User: The target is the ATP-dependent Clp protease proteolytic subunit from Enterobacterales: MQHTINFSAAINQSTVNGLISNCLSAINQGASELVIHMSSPGGDLVSGFTAYHFLKSLPVQVHTHNLSNVESVANIIFLAGSKRTGTTGCRFLFHPFHWGLMGTSVDHTRVSEWSASLDNDLERYIDILESETDGLKSREDWKKIISSATIATATTAVEWGLMSAAENAKMPLAPGTYWGIMG
The starting binder is this nanobody: QVQLQESGGGLVQAGGSLRLSCTTSGFTSSITSVSWFRQAPGEEREFVGAILLSVDMIYYADSVKGRFTISRDNAKNTFYLQMNSLKTEDTAVYYCAAQIAGSFYRPLESYWGQGTQVTVSS

Folding the sequences together gives this model.
Amino acid sequence: MQHTINFSAAINQSTVNGLISNCLSAINQGASELVIHMSSPGGDLVSGFTAYHFLKSLPVQVHTHNLSNVESVANIIFLAGSKRTGTTGCRFLFHPFHWGLMGTSVDHTRVSEWSASLDNDLERYIDILESETDGLKSREDWKKIISSATIATATTAVEWGLMSAAENAKMPLAPGTYWGIMG
Amino acid sequence: QVQLQESGGGLVQAGGSLRLSCTTSGFTSSITSVSWFRQAPGEEREFVGAILLSVDMIYYADSVKGRFTISRDNAKNTFYLQMNSLKTEDTAVYYCAAQIAGSFYRPLESYWGQGTQVTVSS
């Protein structure tokens, strides 16, 4: 039995907890496959990695579907699907990672700590991109895509191994098989 | 060769307890989850609970929350289902299943034991 989860939200601890709760509730109600409809501007990297690993650990098939825009951190959540599709007009947006610098004073030691944290996060992000696309692009190619603030169309996303096909989303008609995450 | 072996089933009176074991062997890829299902005669297989190993989370079906507990012994590659406050409606064949996460190029793989009978008498 297929259940559908709408994840149209920024990525943070609250929205990821909602995704987790809805996935587990759907499984409790007999779901053998989850279809996650995604549209997300990205957000918190830690929450994104949590969601990725959570989805990868589920005892049911996960199908992720890009409804419109999947951006930055949301790309790794999307990549947790073992079946991946998107609408013909969907986009995948890649851009450099950044931490918001506070208006407070910053010494060079804190800059060094932030730089090391960003490098580690970038390496983890690229590890997922490489593994989930079967190495179709090299690590250096991914670094260039990220640093260049690249937008991948549906056609490009298929070519890059991000998804298998462009297709319209299907809304379930059965009661109780649709779950929303709306911010 | 990949194997899952359930044990610990049997006959028990209502209100009693049983502990089921699921021993895994022969896996060359990392198991991402271990789950328990049950099937009563003439019924569809029902989810009981799962341990999600990558995130170390344990989840239970509403029908068994508070009565059943999943645990593991990493040293023995064994997963347990502790069943307390058993009811006659818990009577079923209990299965463990292990999952290896799917990827774009490889579907999710599920491996099942042969099952162990649990019978709860009134």
Where do they meet?

Expert: The nanobody's CDR2 loop covers a helical patch that includes target Leu24, Asn28, Phe54 and Ser57, while CDR3 reaches from target Lys56 and Pro59 across to Arg84, Asp134 and Met163. Numbering is sequential along each chain, with no antibody scheme. All structures and binding changes here are computed, not measured in a lab. Each trial mutates the incumbent, the best design so far, and is compared with it.

User: Does serine 33 to aspartate weaken or strengthen binding?

Expert: It weakens predicted binding. Ser33, in CDR1, hydrogen-bonds to the backbone of target Ser57 and rests against target Pro59. With aspartate, the nanobody cannot be placed reliably. A carboxylate probably suits this spot poorly, since it cannot donate a hydrogen bond and is costly to bury.

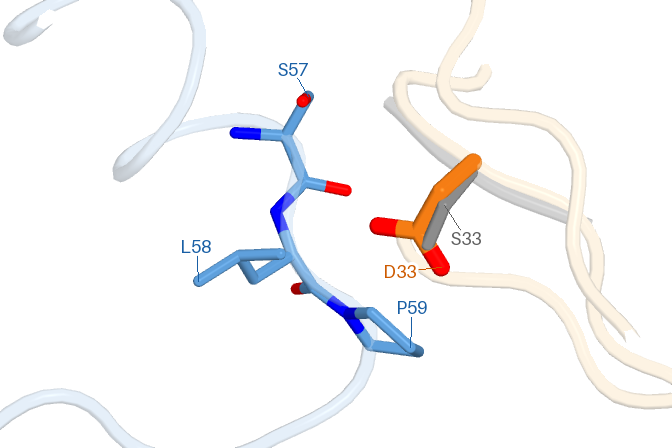
Serine 33 (gray) to aspartate (orange), overlaid on the incumbent's pose, with target Ser57, Leu58 and Pro59 in blue. Only one of the repeated predictions is pictured each time, with dashes for its possible hydrogen bonds; the text counts only contacts that most of the models share.

User: Give a verdict on tyrosine 105 to aspartate: tighter, looser or the same?

Expert: Looser, by prediction. Tyr105, in CDR3, lies against target Asp134, and the mutant has no dependable binding geometry. Repulsion between the two aspartates is a plausible cause.

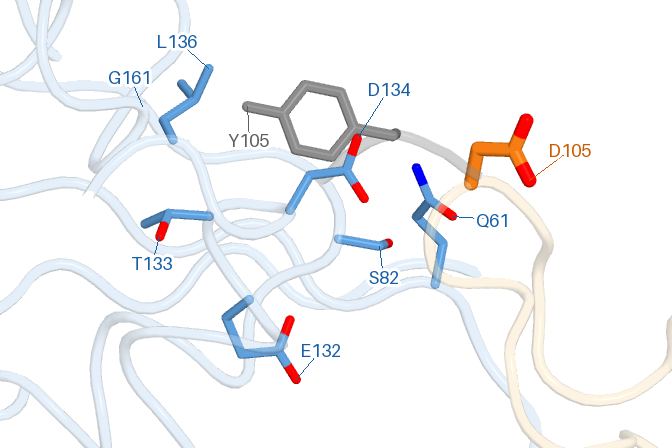
Tyrosine 105 to aspartate, overlaid on the incumbent's pose, near target Ser82, Glu132 and Asp134.

User: How does predicted affinity change with phenylalanine 104 to arginine?

Expert: Predicted affinity falls. Phe104, in CDR3, nestles against target Arg84, Met163 and Ser164, whereas the mutant's placement is uncertain. Arginine removes the aromatic ring and would bring positive charge toward target Arg84, and either could hurt.

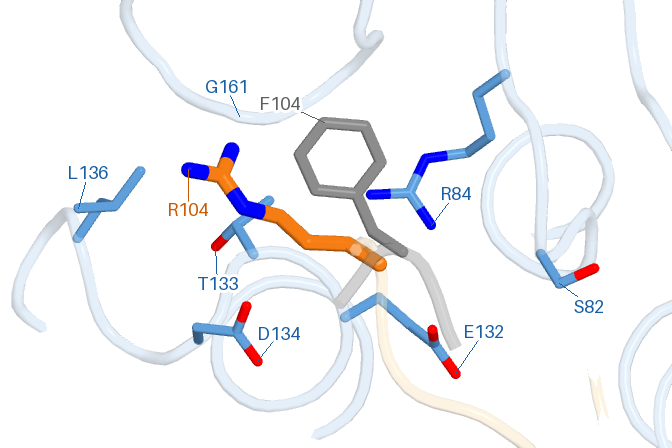
Phenylalanine 104 to arginine, with target Arg84, Asp134 and Gly161.

User: What happens if we go with tyrosine 59 to asparagine?

Expert: Predicted binding improves, and this becomes the incumbent. Tyr59, in CDR2, touches target Leu24 and Asn28 and hydrogen-bonds to the Leu24 backbone. Asparagine gives up that bond but still touches Leu24, and it hydrogen-bonds to target Asn28, as does the backbone of binder Tyr60. The shorter side chain may let this stretch settle closer to the target's amide.

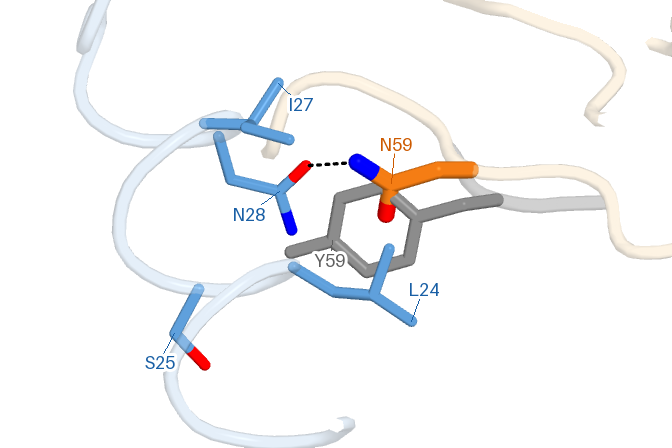
Tyrosine 59 to asparagine, with target Leu24, Ile27 and Asn28.

User: Does tyrosine 105 to asparagine weaken or strengthen binding?

Expert: It strengthens modelled binding and is carried forward with Asn59. In the design being mutated, Tyr105 no longer has a consistent partner on the target. Asn105 forms a hydrogen bond between its own backbone and that of target Ser82. The benefit may therefore lie in loop shape, with asparagine offering a small side chain without the charge that aspartate brings.

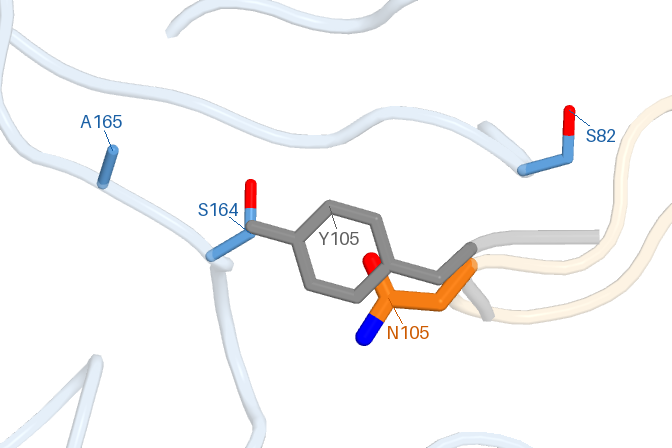
Tyrosine 105 to asparagine, with target Ser82, Ser164 and Ala165.

User: Is binding tighter, looser or the same with glutamine 99 to phenylalanine?

Expert: About the same in the prediction, so Gln99 stays. Either side chain at this CDR3 position leans on target Pro59, but with phenylalanine, binder Ser33, Leu52 and Leu108 lose touch with that proline. Aromatic rings generally pair well with proline, so any gain may be offset by the neighbours' losses.

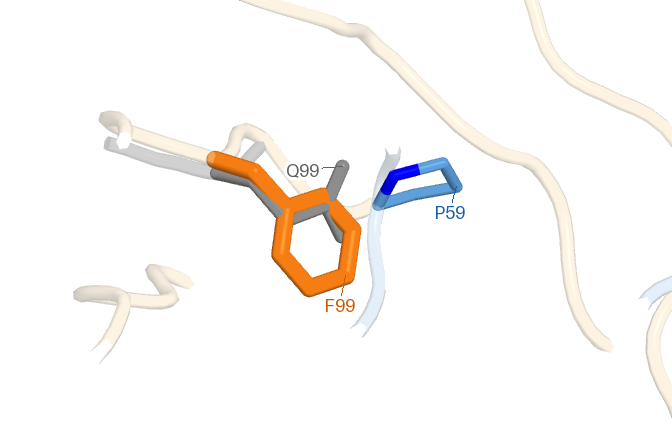
Glutamine 99 to phenylalanine, with target Pro59.

User: Describe the change in predicted affinity from serine 35 to arginine.

Expert: Predicted affinity falls sharply. Ser35, in CDR1, only grazes target Pro59, yet arginine leaves the complex without a trustworthy arrangement. A residue with little contact can still occupy a tight space, and this one probably has no room for a long, charged side chain.

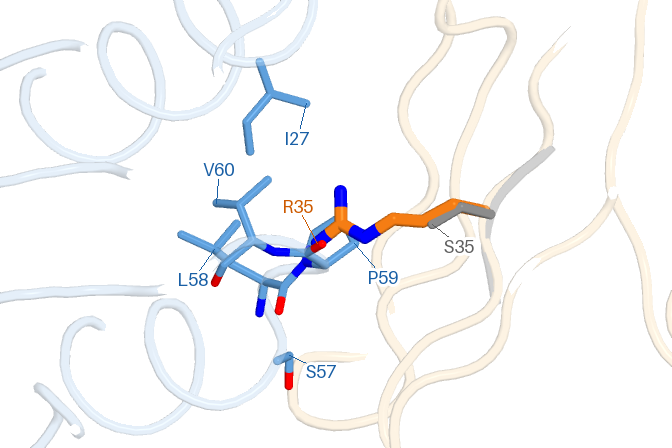
Serine 35 to arginine, overlaid on the incumbent's pose, near target Leu58, Pro59 and Val60.

User: What happens with phenylalanine 104 to asparagine?

Expert: Computed binding gets much weaker. The incumbent's Phe104 fits against target Arg84, Gly161, Met163 and Ser164, and no convincing complex emerges with asparagine. Since a neutral replacement also does badly, the ring's broad nonpolar surface seems to matter in itself.

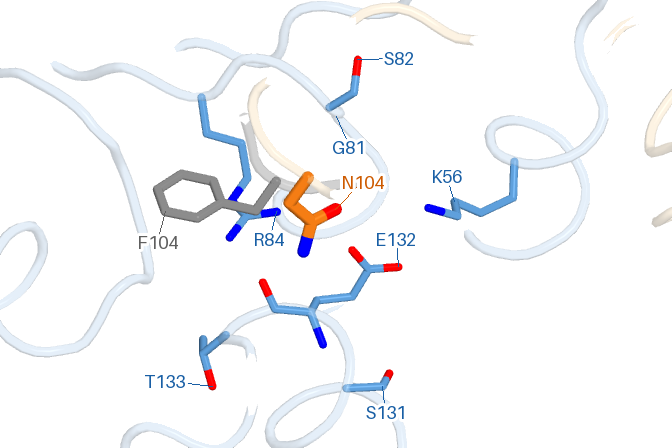
Phenylalanine 104 to asparagine, overlaid on the incumbent's pose, near target Ser82, Arg84 and Glu132.

User: Does asparagine 59 to tryptophan weaken or strengthen binding?

Expert: It weakens predicted binding. Tryptophan keeps the contact with target Leu24 and reaches target Ile27 and Pro59. However, the side-chain hydrogen bond to target Asn28 goes, and binder Leu52 parts from target Pro59. The bulky indole may disturb the surrounding fit by more than its added surface repays.

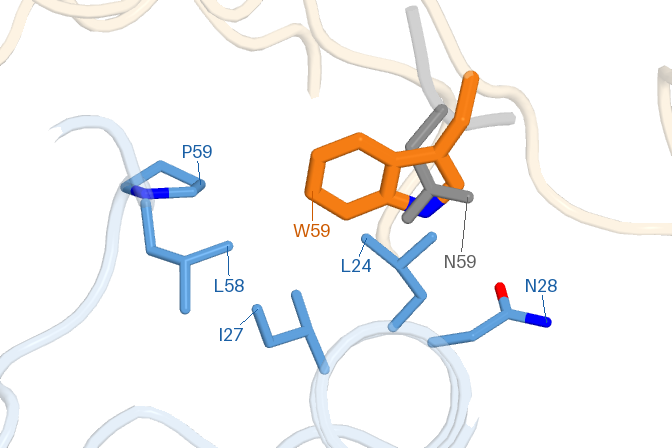
Asparagine 59 to tryptophan, with target Leu24, Ile27, Asn28 and Pro59.

User: Give a verdict on serine 54 to leucine: tighter, looser or the same?

Expert: Tighter, as modelled, so Leu54 joins Asn59 and Asn105 in the incumbent. Ser54, in CDR2, hydrogen-bonds to target Ser57 through both backbone and side chain. Leucine keeps the backbone bond and replaces the other with close packing against target Lys56 and Ser57. The backbones of binder Thr32 and Leu53 also gain hydrogen bonds to target Ser57, suggesting that both loops sit better around the end of this helix.

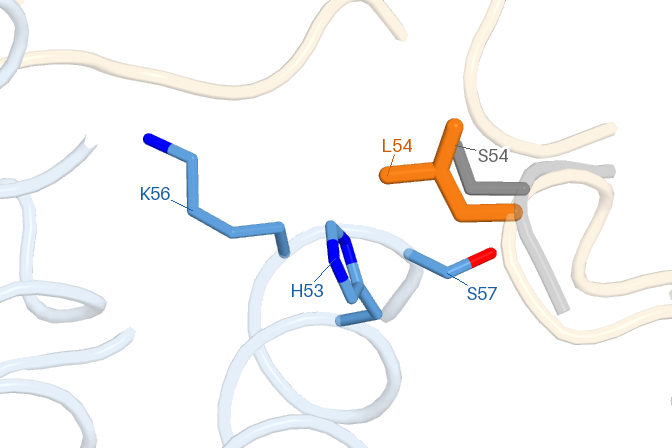
Serine 54 to leucine, with target His53, Lys56 and Ser57.

User: How does predicted affinity respond to asparagine 59 to tyrosine?

Expert: Predicted affinity holds about steady, and Asn59 stays. In this incumbent, Asn59 touches target Leu24 but no longer bonds to target Asn28. Tyrosine restores its original contacts with both, including the hydrogen bond to the Leu24 backbone. Asparagine's earlier advantage apparently depends on context, perhaps on having that bond to Asn28.

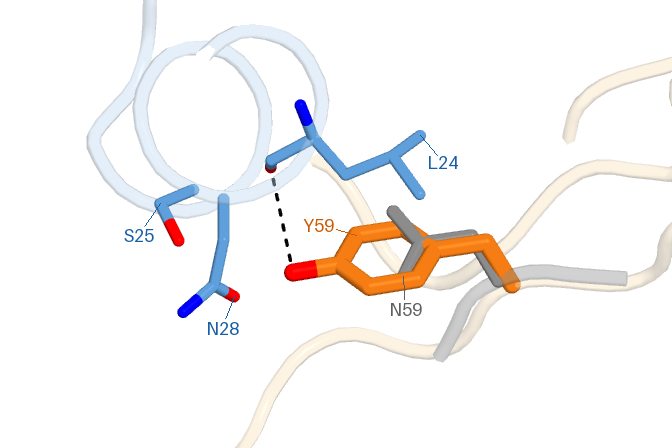
Asparagine 59 to tyrosine, with target Leu24, Ser25 and Asn28.

User: What happens if we go with serine 103 to arginine?

Expert: Predicted binding is roughly unchanged, so the mutation is not kept. Ser103, in CDR3, brushes target Lys56, Ser82 and Glu132. Arginine forms a salt bridge with target Asp134 and a hydrogen bond to the backbone of target Ser131, while binder Leu53 loses its backbone bond to target Ser57. That loss, plus the cost of pinning down a flexible side chain, may cancel the gain.

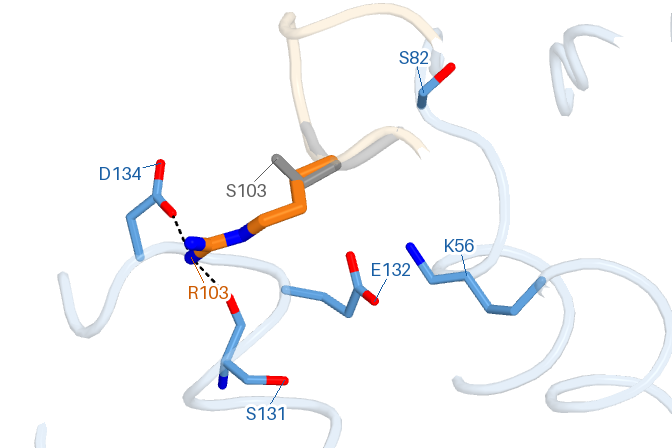
Serine 103 to arginine, with target Ser131, Glu132 and Asp134.

User: Does phenylalanine 104 to glutamate weaken or strengthen binding?

Expert: It greatly weakens predicted binding. The ring that lies against target Arg84, Gly161, Met163 and Ser164 is gone, and the nanobody's position becomes unclear. Glutamate could in principle pair with Arg84, but opposite charge appears to be no substitute for the ring's packing.

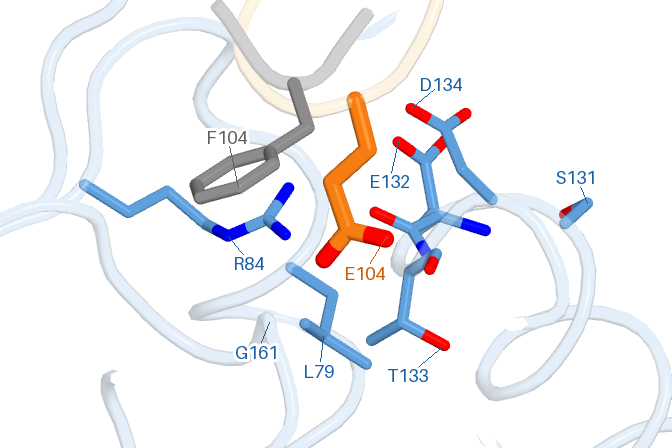
Phenylalanine 104 to glutamate, overlaid on the incumbent's pose, near target Arg84, Asp134 and Gly161.

User: Tighter, looser or the same for arginine 106 to tryptophan?

Expert: Far looser, by prediction. Arg106, in CDR3, forms a salt bridge with target Asp134, and the tryptophan variant finds no reliable placement. Losing the charge pair is a likely reason, though the rigid ring may also fit badly.

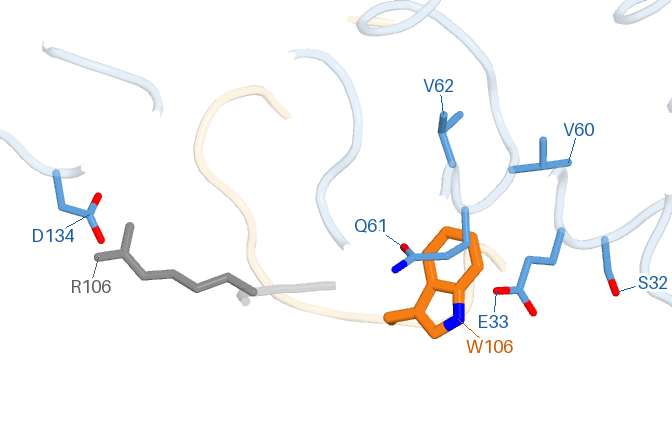
Arginine 106 to tryptophan, overlaid on the incumbent's pose, near target Val60, Gln61 and Asp134.

User: Describe the change in predicted affinity from alanine 101 to glutamate.

Expert: Predicted affinity drops steeply. Ala101, in CDR3, sits against target Lys56. Glutamate keeps that contact but puts its negative charge close to target Glu132. The repulsion probably outweighs any attraction to the lysine, so a new charge has to be judged against all its neighbours.

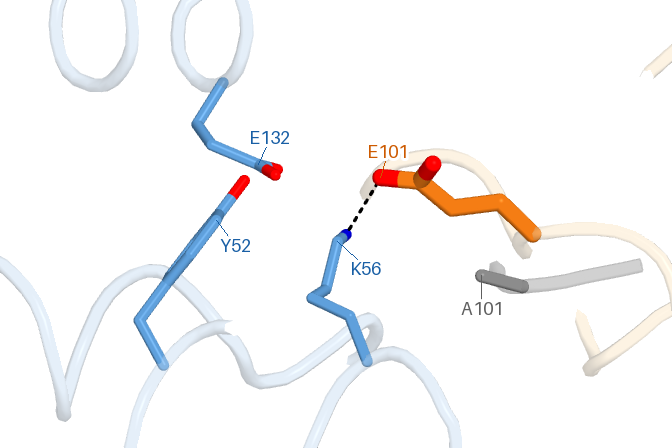
Alanine 101 to glutamate, with target Tyr52, Lys56 and Glu132.

User: What happens with serine 35 to phenylalanine?

Expert: Modelled binding gets much weaker. Serine's light touch on target Pro59 gives way to a poorly defined complex. Arginine and phenylalanine differ in chemistry but are both large, which points to crowding as the shared problem.

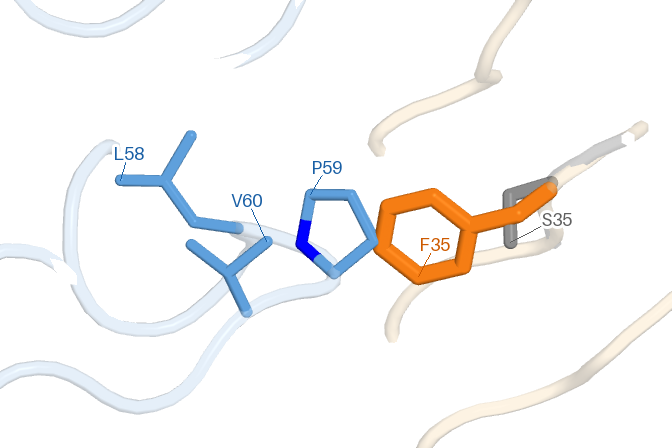
Serine 35 to phenylalanine, overlaid on the incumbent's pose, near target Leu58, Pro59 and Val60.

User: Does leucine 52 to phenylalanine weaken or strengthen binding?

Expert: It weakens predicted binding severely. Leu52, in CDR2, tucks against target Phe54, Ser57 and Leu58, while the mutant cannot be positioned with any certainty. Both side chains are hydrophobic, so shape is the likelier issue: a wide, flat ring may not fit where a branched leucine does.

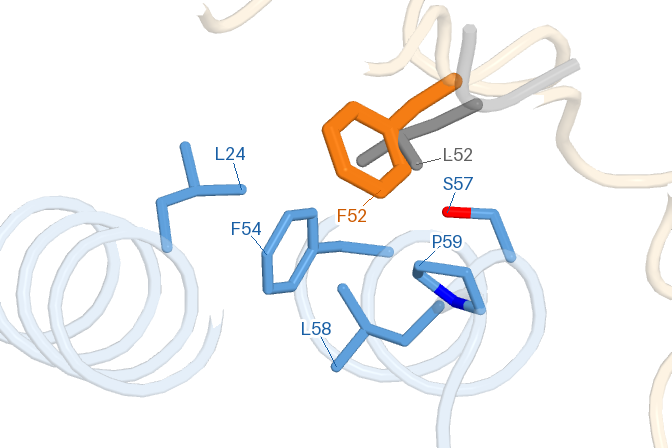
Leucine 52 to phenylalanine, with target Phe54, Ser57 and Leu58.

User: Which design ranks best overall?

Expert: The one combining serine 54 to leucine, tyrosine 59 to asparagine and tyrosine 105 to asparagine. Its predicted binding is far better than the starting design's, and its interface is modelled with confidence.
Its sequence is: QVQLQESGGGLVQAGGSLRLSCTTSGFTSSITSVSWFRQAPGEEREFVGAILLLVDMINYADSVKGRFTISRDNAKNTFYLQMNSLKTEDTAVYYCAAQIAGSFNRPLESYWGQGTQVTVSS

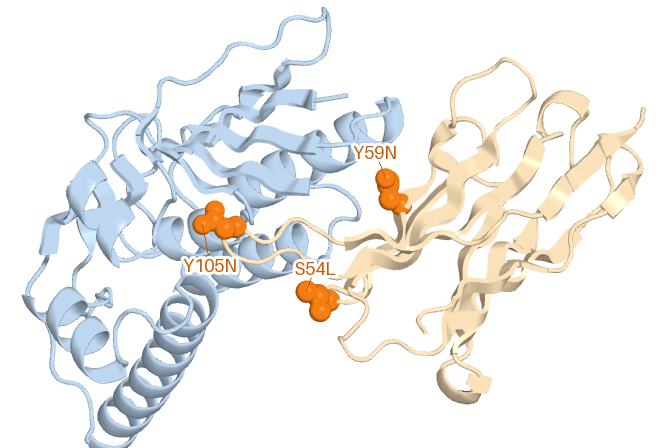
The whole final complex, with the target pale blue, the binder pale orange and the side chains that differ from the start as orange spheres.

User: What does this target want from a binder?

Expert: In CDR2, the predictions favor leucines at binder positions 52 and 54, fitted around target Phe54 to Leu58, with backbone hydrogen bonds converging on target Ser57. Binder position 59, beside target Leu24, takes asparagine or tyrosine about equally well once Leu54 is present.

In CDR3, they favor phenylalanine at 104 against target Arg84 and Met163, a small neutral asparagine at 105 with its backbone meeting target Ser82, and arginine at 106 paired with target Asp134. Small, uncharged residues are preferred at binder positions 33, 35 and 101.

On the binder, the predictions argue against negative charge at 33, 101 or 105, polar or charged replacements at 104, bulk at 35, phenylalanine at 52, and tryptophan at 59 or 106. A new ring or salt bridge, as at 99 or 103, brings no expected gain when contacts elsewhere slip away.